The target was a DUF5678 domain-containing protein from unclassified Candidatus Altiarchaeales.

Target sequence: MESYLNIHEGALKDFREDVKYFIDHKDELTEKYPNNWVGIYHHRVVGVNKDLNTLIGDLAKHGISPGKAVVEYLSTKETIMIL

Starting nanobody (VHH), numbered sequentially along the chain: QVQLVESGGGPVEAGGSLRLSCAASGRTSEYYLIAWFRQAPGKEREFLSVLTRGGPGASIADSVKGRFTMSRDPAKITVYLQMNGLKPEDTAVYYCAADKVTGSDDDDDDDDLIDWGQGTQVTVSS

Structure prediction before any mutation:
């Protein structure tokens, strides 16, 4: 049985914390930037753009690896997640 | 509740490649991190990679960086682990997992709510 600590170490822990930040601020961000992509890194909004590719490029220009940031869409419609 | 089914494992020669699939099913407004782990015989389960929904990138464990990549189907119902340059040391059962994330104002979340797939065997021969 894996311990709780092993599952939440390293990169998984970092992503979990930034997803928590997104959840906590989602309504506020959606009101401010409706139908935009948002980038979150270390509990901060680090980019917003209507075009995903442009957002990814902007993150890279500011030294944020695309694989390290949480990138989410701020939909004004209720979204049911199908994974 | 999310159900996960891994596929794509099997025997492969050293230096070869495999693409594992994780088909996720279930309908929820909750947020999940989809991750890959592996477990070699006699060893503890090892984290490999994690991907959030909506994003193009993944965080990859140092042990497999440069050889493994993680991606998502555009329809976002299947997650892949592309494994290149396979070595005998990569022999293991590979699992995908769904790690539920909730907001800070939620009730006491239990991290025991990680959903695991059944696993798919990868065997790398020299």
């Amino acid at each position: 049985m894996e311990s709780y600590l092993n599952i939440h170490e390293g990169a998984l822990k970092d992503f979990r914390e930034d997803v928590k930040y997104f959840i906590d601020h989602k309504d506020e961000l959606t009101e401010k930037y409706p139908n935009n992509w948002v980038g979150i890194y270390h509990h901060r909004v680090v980019g917003v753009n209507k075009d995903l590719n442009t957002l990814i490029g902007d993150l890279a220009k500011h030294g944020i690896s695309p694989g390290k940031a949480v990138v989410e869409y701020l939909s004004t419609k209720e979204t049911i997640m199908i994974l | 509740q999310v159900q996960l089914v891994e596929s794509g494992g099997g025997p492969v020669e050293a230096g070869g490649s495999l693409r594992l699939s994780c088909a996720a099913s279930g309908r929820t407004s909750e947020y999940y991190l989809i991750a890959w782990f592996r477990q070699a015989p006699g060893k503890e389960r090892e984290f490999l990679s994690v991907l959030t929904r909506g994003g193009p990138g993944a965080s990859i464990a140092d042990s497999v960086k440069g050889r493994f990549t993680m991606s998502r189907d555009p329809a976002k119902i299947t997650v892949y682990l592309q494994m290149n340059g396979l070595k005998p040391e990569d022999t293991a059962v590979y699992y995908c997992a769904a790690d539920k994330v909730t907001g800070s104002d939620d009730d006491d979340d239990d991290d025991d709510l990680i959903d695991w797939g059944q696993g798919t065997q990868v065997t790398v021969s020299s």

Nothing here was measured experimentally; all structures and binding effects were computational predictions.

With G57->T, V101->Q and D111->V applied, predicted binding to the target was reduced. In the starting binder, G57 in CDR2 grazed target P66 and G67. In CDR3, V101 lay against target R16, V19 and K20, and D111 formed a salt bridge with R16. The variant could not be placed reliably on the target. Making a packing residue polar or removing a charge pair may have hurt, but the effects were not separated. The starting design remained the template.

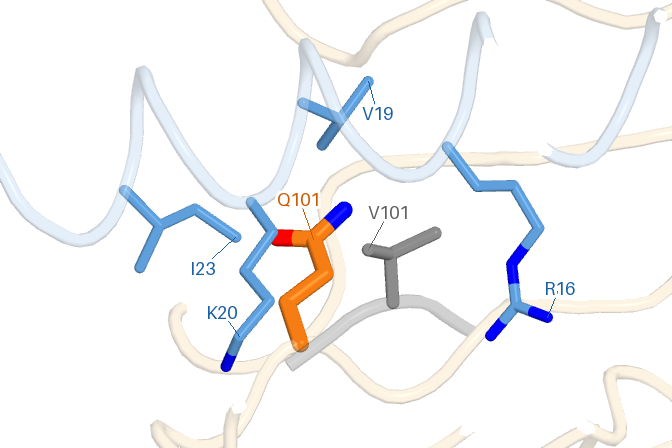
V101->Q beside target R16, V19, K20 and I23, with the old side chain in gray, the new one in orange and target residues in blue. Throughout, dashed lines are the polar contacts of just the one model drawn; the text follows the consensus of the predictions, so the two can differ.

As far as binding the target went, E30->L, D111->I and I114->N were together predicted to be detrimental. E30 in CDR1 had only brushed target M81, while in CDR3 D111 had paired with target R16 and I114 had rested on target I7. Again no dependable pose emerged. Loss of the D111 charge was shared with the previous variant, although a polar asparagine next to I7 was also a plausible cause. The template was unchanged.

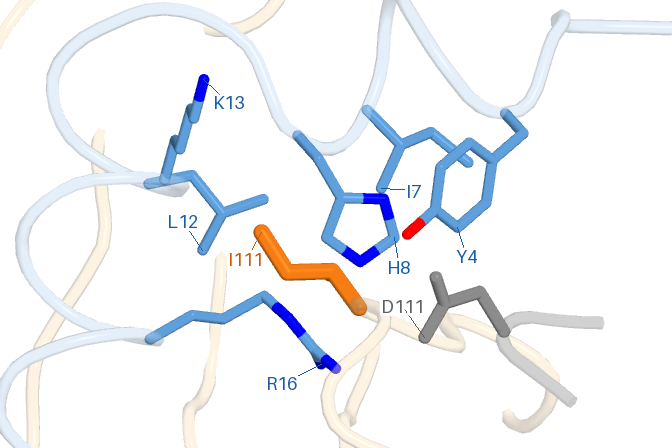
D111->I, with the variant laid onto the earlier design's pose, near target Y4, I7, L12 and R16.

The variant carrying T52->S and G57->I in CDR2 was computed to be stabilizing for binding, and it became the template. S52 kept the threonine's contact with target F15 and added a hydrogen bond to target E72. I57 reached target I56, P66 and V71, a nonpolar patch that glycine had no side chain to cover. Nearby, binder P56 gained contacts with target W37 and V71, and binder S59 hydrogen-bonded to the backbone of target G67, suggesting that the whole loop sat more snugly.

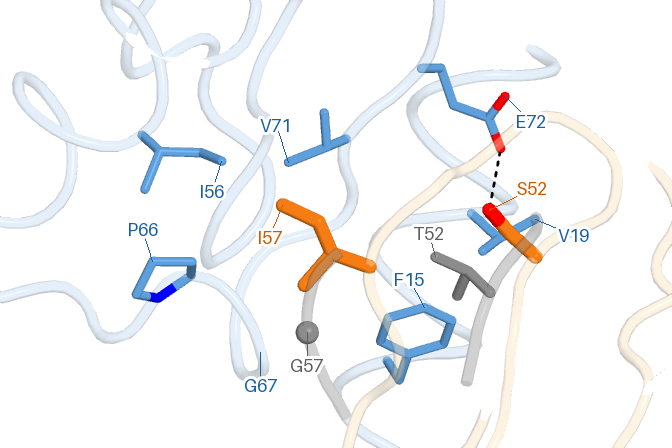
T52->S and G57->I with target F15, I56, P66, V71 and E72.

Introducing R27->Y, T28->L and D110->E into the binder kept its predicted affinity about the same. In CDR1, neither residue at position 27 held a steady contact, and L28 met target L83 as T28 had. In CDR3, D110 had skimmed target Y4, whereas E110 found no lasting partner. Binder K65 came near the like-charged target K68, and binder I77 left target I82, with no evident net cost. The substitutions were not kept.

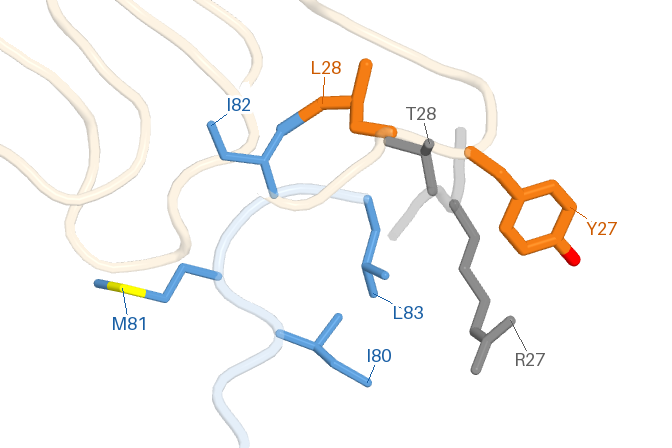
T28->L and R27->Y beside target I80, M81, I82 and L83.

With S59->L, D110->E and D112->T applied, modelled binding was greatly enhanced, and all three entered the template. L59 in CDR2 gave up the serine's hydrogen bond to the target G67 backbone, but extended its packing from target F15 to A11, G67 and K68. In CDR3, both aspartates had lightly touched target Y4; afterwards E110 just reached target R16 and T112 had no steady partner. Binder K100 also lost its backbone hydrogen bond to R16. Burial of nonpolar surface by the leucine seemed the likeliest source of the gain, though this variant did not isolate it.

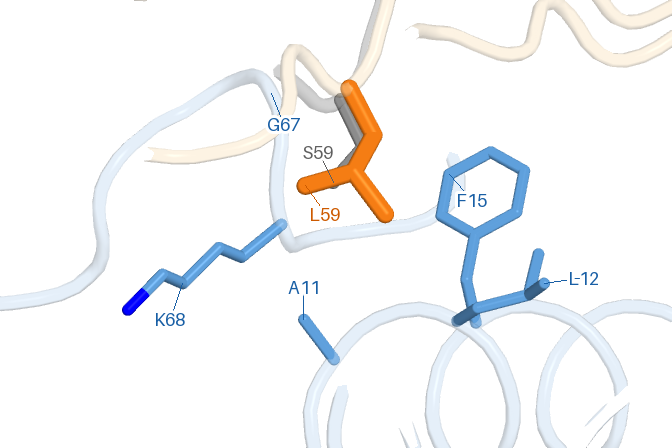
S59->L among target A11, L12, F15, G67 and K68.

For predicted binding, the CDR2 pair V50->W and S52->H was strongly detrimental. V50 had sat against target L12 and F15, and S52 had touched F15 while hydrogen-bonding to target E72. No reliable complex was obtained with the two rings in their place. They probably needed more room than the surface around F15 allowed, and neither was kept.

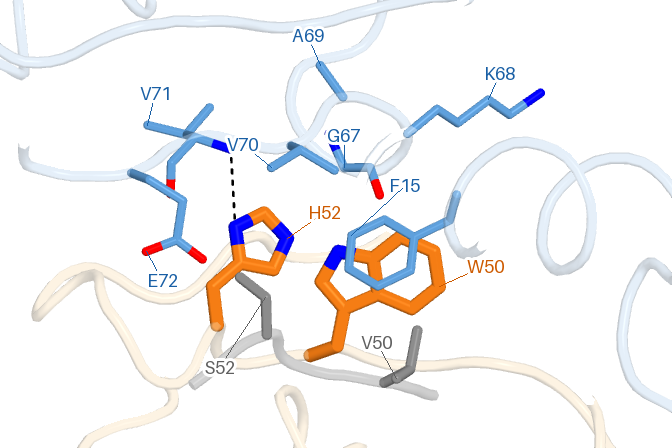
S52->H and V50->W near target F15, G67, K68, V71 and E72.

For S52->E alone, the computed verdict was strongly destabilizing for binding, so the template kept its serine. The variant had no trustworthy pose from which to read new contacts. By inference, glutamate was too long for the space beside target F15, and it brought a negative charge toward target E72, where the serine hydroxyl had made a hydrogen bond.

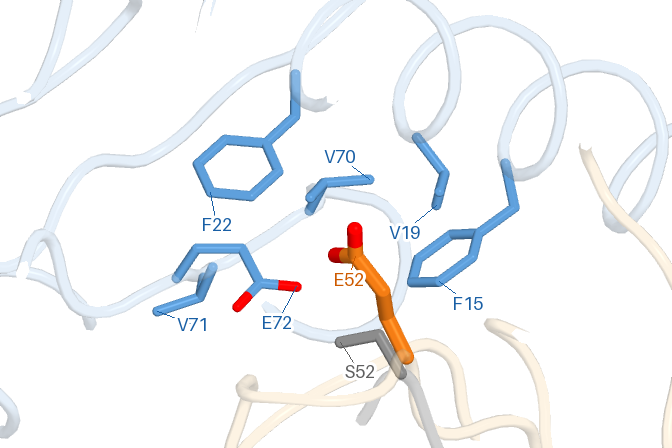
S52->E with target F15, V19, F22 and E72.

Introducing L59->S, D99->F and E110->D sharply lowered the binder's expected affinity. S59 recovered its hydrogen bond to the target G67 backbone and still touched target F15, but lost the leucine's wider packing. In CDR3, F99 traded a salt bridge with target R16 for a glancing contact with target I7, and D110 had no steady partner. Binder L33 gained contact with target V19. The lost packing and the lost salt bridge could each have contributed, and the variant was dropped.

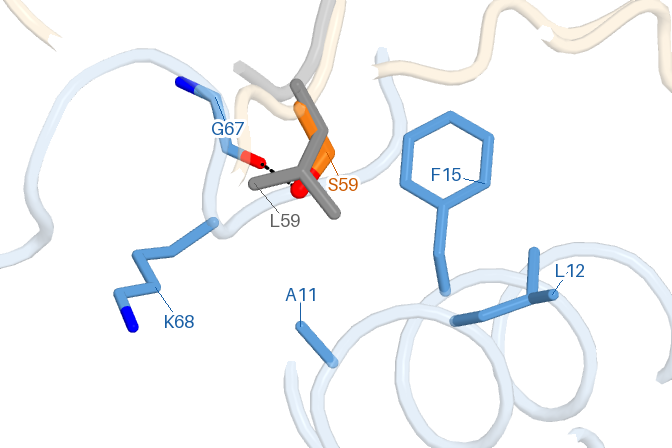
L59->S against target A11, L12, F15, G67 and K68.

With Y32->S applied in CDR1, binding was predicted to be enhanced, and this variant became the template. The tyrosine had leaned on target V19 and I23, whereas the serine only grazed those residues and target L83. Neighboring binder L33 now reached V19, while binder S104 lost its hydrogen bonds to target D24. Removing the ring may have let L33 settle against the target helix, but the contacts did not clearly explain the gain.

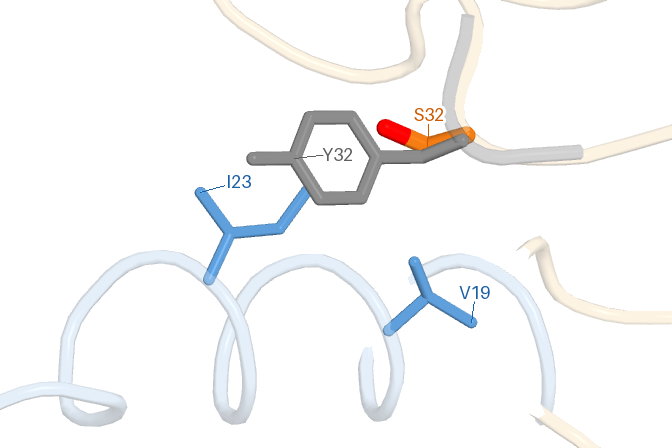
Y32->S next to target V19 and I23.

As far as modelled binding went, L59->I was highly detrimental, and the leucine stayed. Isoleucine still met target F15, G67 and K68 but no longer reached target A11. Elsewhere, the backbone of binder G55 gained a hydrogen bond to target E72, and binder Y31 came away from target L83. Since the two side chains have the same size and similar hydrophobicity, shape probably mattered: isoleucine branches closer to the backbone and fills the site differently.

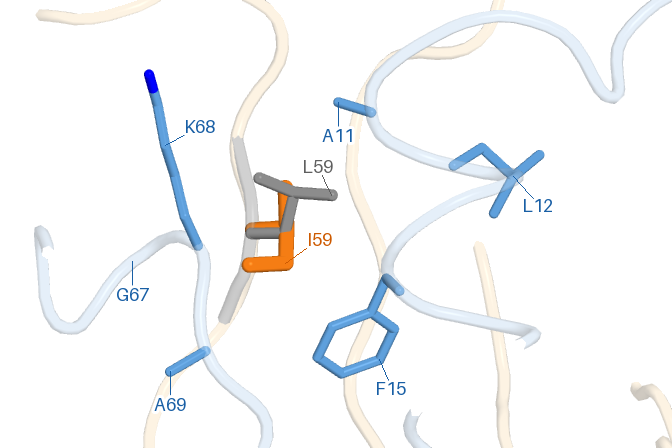
L59->I surrounded by target A11, L12, F15, G67 and K68.

The CDR3 substitution E110->M was computed to be neutral for binding and was not adopted. In the current template, E110 lay against target Y4 and hydrogen-bonded to the backbone of target Y4 and L5. Methionine replaced these interactions with packing against target L5 and R16. Either the two sets of contacts were worth about the same, or this position contributed little.

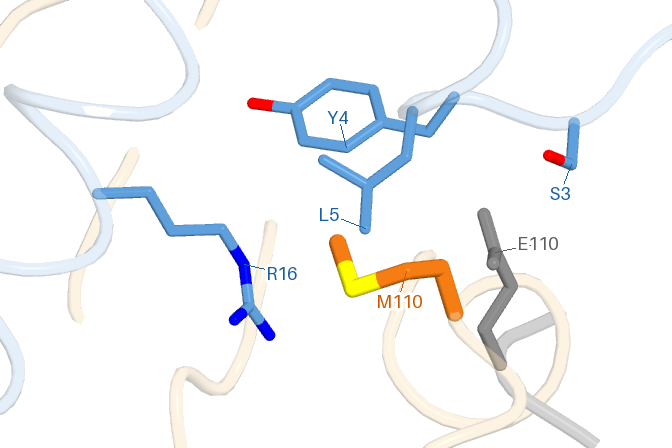
E110->M near target S3, Y4, L5 and R16.

Introducing R53->L into CDR2 lowered the predicted affinity. The arginine had lain along target M81 and hydrogen-bonded to its backbone, while the leucine held no steady contact. The pose shifted: binder E30 formed a salt bridge with target K26, and binder Y31 moved from target L83 to F22 and I23. Binder L33 and S52 lost their packing against target V19 and F15, respectively. R53 appeared to help fix the binder's orientation, and it was retained.

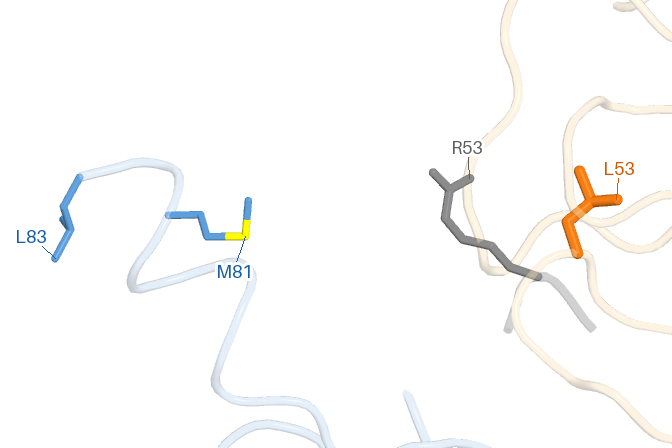
R53->L beside target M81 and L83.

With L59->F applied, computed binding was reduced, and the template stood. Phenylalanine contacted target A11, F15, G67 and K68, just as leucine did, so the contacts alone did not account for the result. A larger, rigid, flat ring may have matched this surface less closely than the branched tip of leucine.

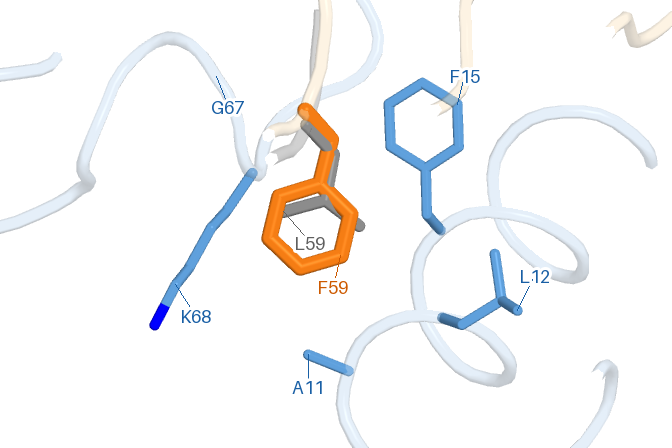
L59->F with target A11, L12, F15, G67 and K68.

In terms of predicted binding, I57->W was detrimental. Tryptophan kept the isoleucine's contacts with target I56 and P66 and extended to target L52. Binder T102 gained target I23, while binder I77 lost target I82. The longer reach brought no benefit, possibly because the bulky ring disturbed how the rest of the binder sat. The template kept I57.

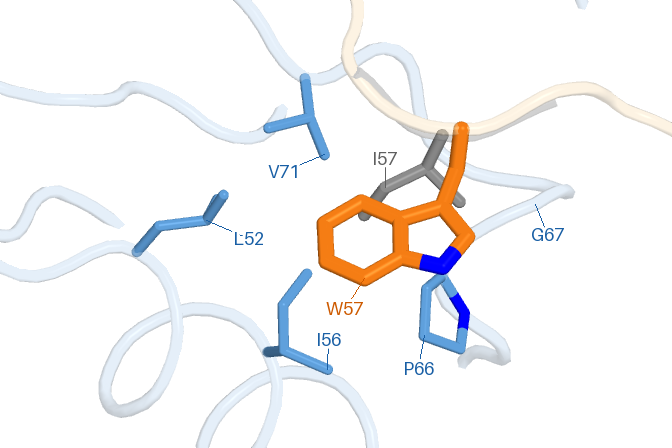
I57->W among target L52, I56, P66, G67 and V71.

The CDR2 variant with A58->L and L59->G was modelled as severely destabilizing for binding and was discarded. A58 had only brushed target G67, whereas L59 had covered target A11, F15, G67 and K68. The variant's position on the target was uncertain. Stripping the side chain from position 59 was a likely cause, in line with the other replacements of that leucine, though added bulk at 58 could not be excluded.

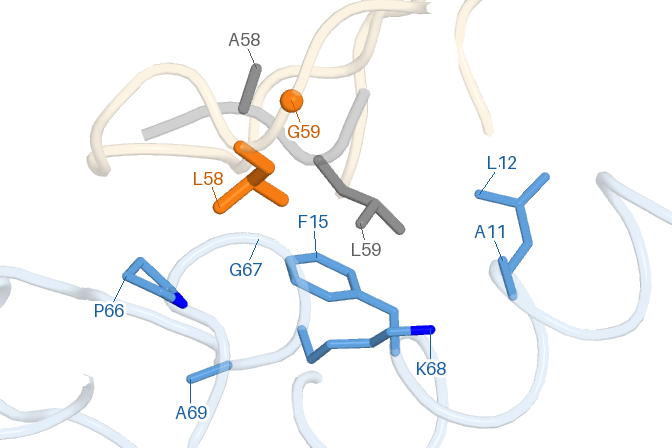
L59->G and A58->L near target A11, F15, P66, G67 and K68.

Introducing S32->W, L33->P and S52->D greatly lowered the computed affinity. In CDR1, S32 had skimmed target V19, I23 and L83, and L33 had nestled against target F15, R16 and V19. S52 had touched F15 and bonded to target E72. No convincing pose was found, and each substitution carried a risk: tryptophan restored bulk at 32, proline constrained the backbone, and aspartate placed a negative charge near E72. None was carried forward.

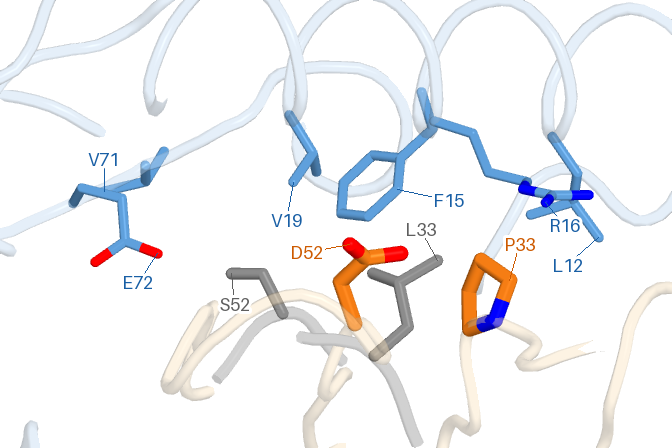
L33->P and S52->D with target L12, F15, R16, V19 and E72.

With I57->G applied, predicted binding was greatly reduced, so the isoleucine was kept. Returning to glycine removed the packing against target I56 and P66, and adjacent binder P56 lost target W37. Binder S104 regained a backbone hydrogen bond to target D24, which evidently did not compensate. This single reversion showed that I57 mattered in its own right, probably by covering the nonpolar patch and steadying the loop.

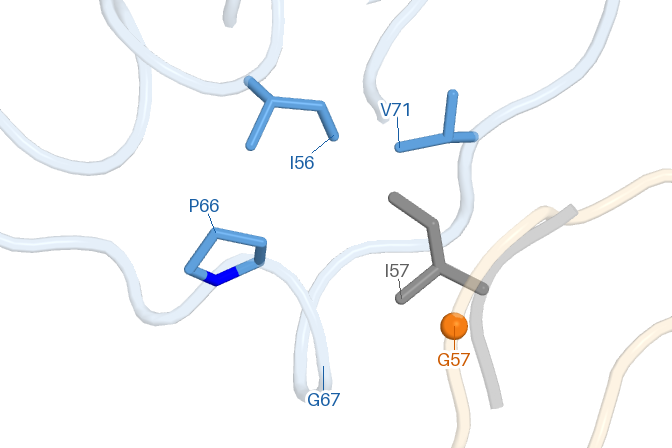
I57->G beside target I56, P66, G67 and V71.

As far as binding the target went, T28->I with E110->D was predicted to be neutral, and the template did not change. I28 lost the threonine's contact with target L83, and the shorter D110 lost the packing against target Y4 and the hydrogen bonds to the Y4 and L5 backbone. Binder Y31 also left L83, while binder T102 picked up target I23. The lost contacts, near the two ends of the target chain, therefore seemed to carry little weight.

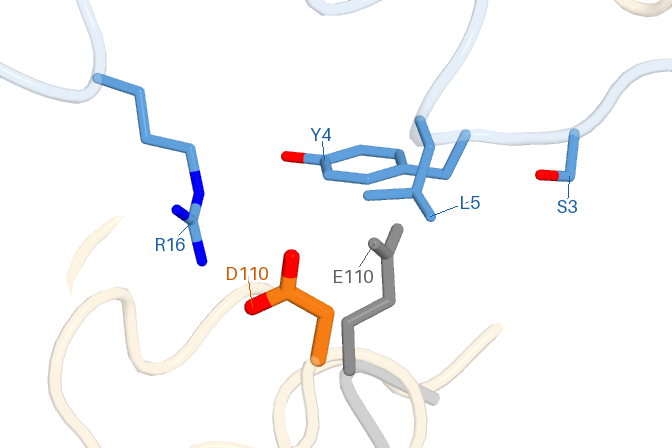
E110->D next to target S3, Y4, L5 and R16.

The best design overall carried Y32->S, T52->S, G57->I, S59->L, D110->E and D112->T. It was predicted to bind far better than the starting nanobody, and its interface was modelled with confidence.

Final sequence: QVQLVESGGGPVEAGGSLRLSCAASGRTSEYSLIAWFRQAPGKEREFLSVLSRGGPIALIADSVKGRFTMSRDPAKITVYLQMNGLKPEDTAVYYCAADKVTGSDDDDDEDTLIDWGQGTQVTVSS

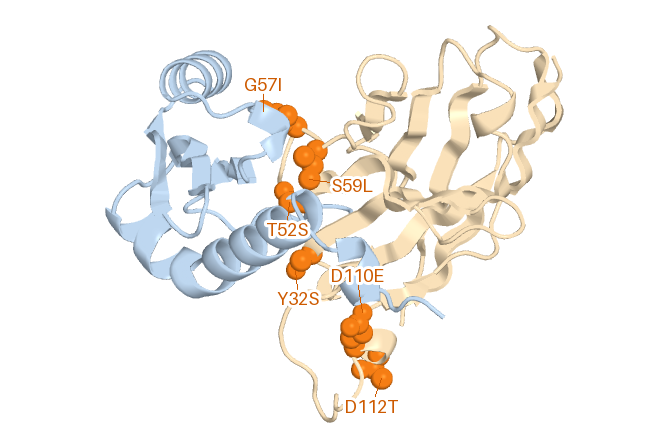
The whole final complex, with the target in pale blue, the binder in pale orange and the side chains that differ from the start as orange spheres.

Above all, the predictions favored a CDR2 closely fitted to the target's nonpolar surface. They preferred leucine at binder position 59, against target A11, F15, G67 and K68, where even isoleucine and phenylalanine fell short. At 57 they preferred isoleucine, against target I56 and P66, over glycine or tryptophan. They also favored a small, uncharged serine at 52 between target F15 and E72, arginine at 53 to reach the backbone of target M81, and serine over tyrosine at 32 in CDR1.

Binder L33, V50 and V101 supplied further packing along the target helix from L12 to K20, and binder D99 paired with target R16. These residues, like binder D111 and I114, were replaced only in combinations, all unfavorable, so the case for keeping each was less direct. Binder positions 27, 28 and 110 tolerated the substitutions tried. The predictions argued against acidic residues at 52, bulky rings at 50 and 52 together, loss of the side chain at 57 or 59, and enlarging a hydrophobic residue that already fitted.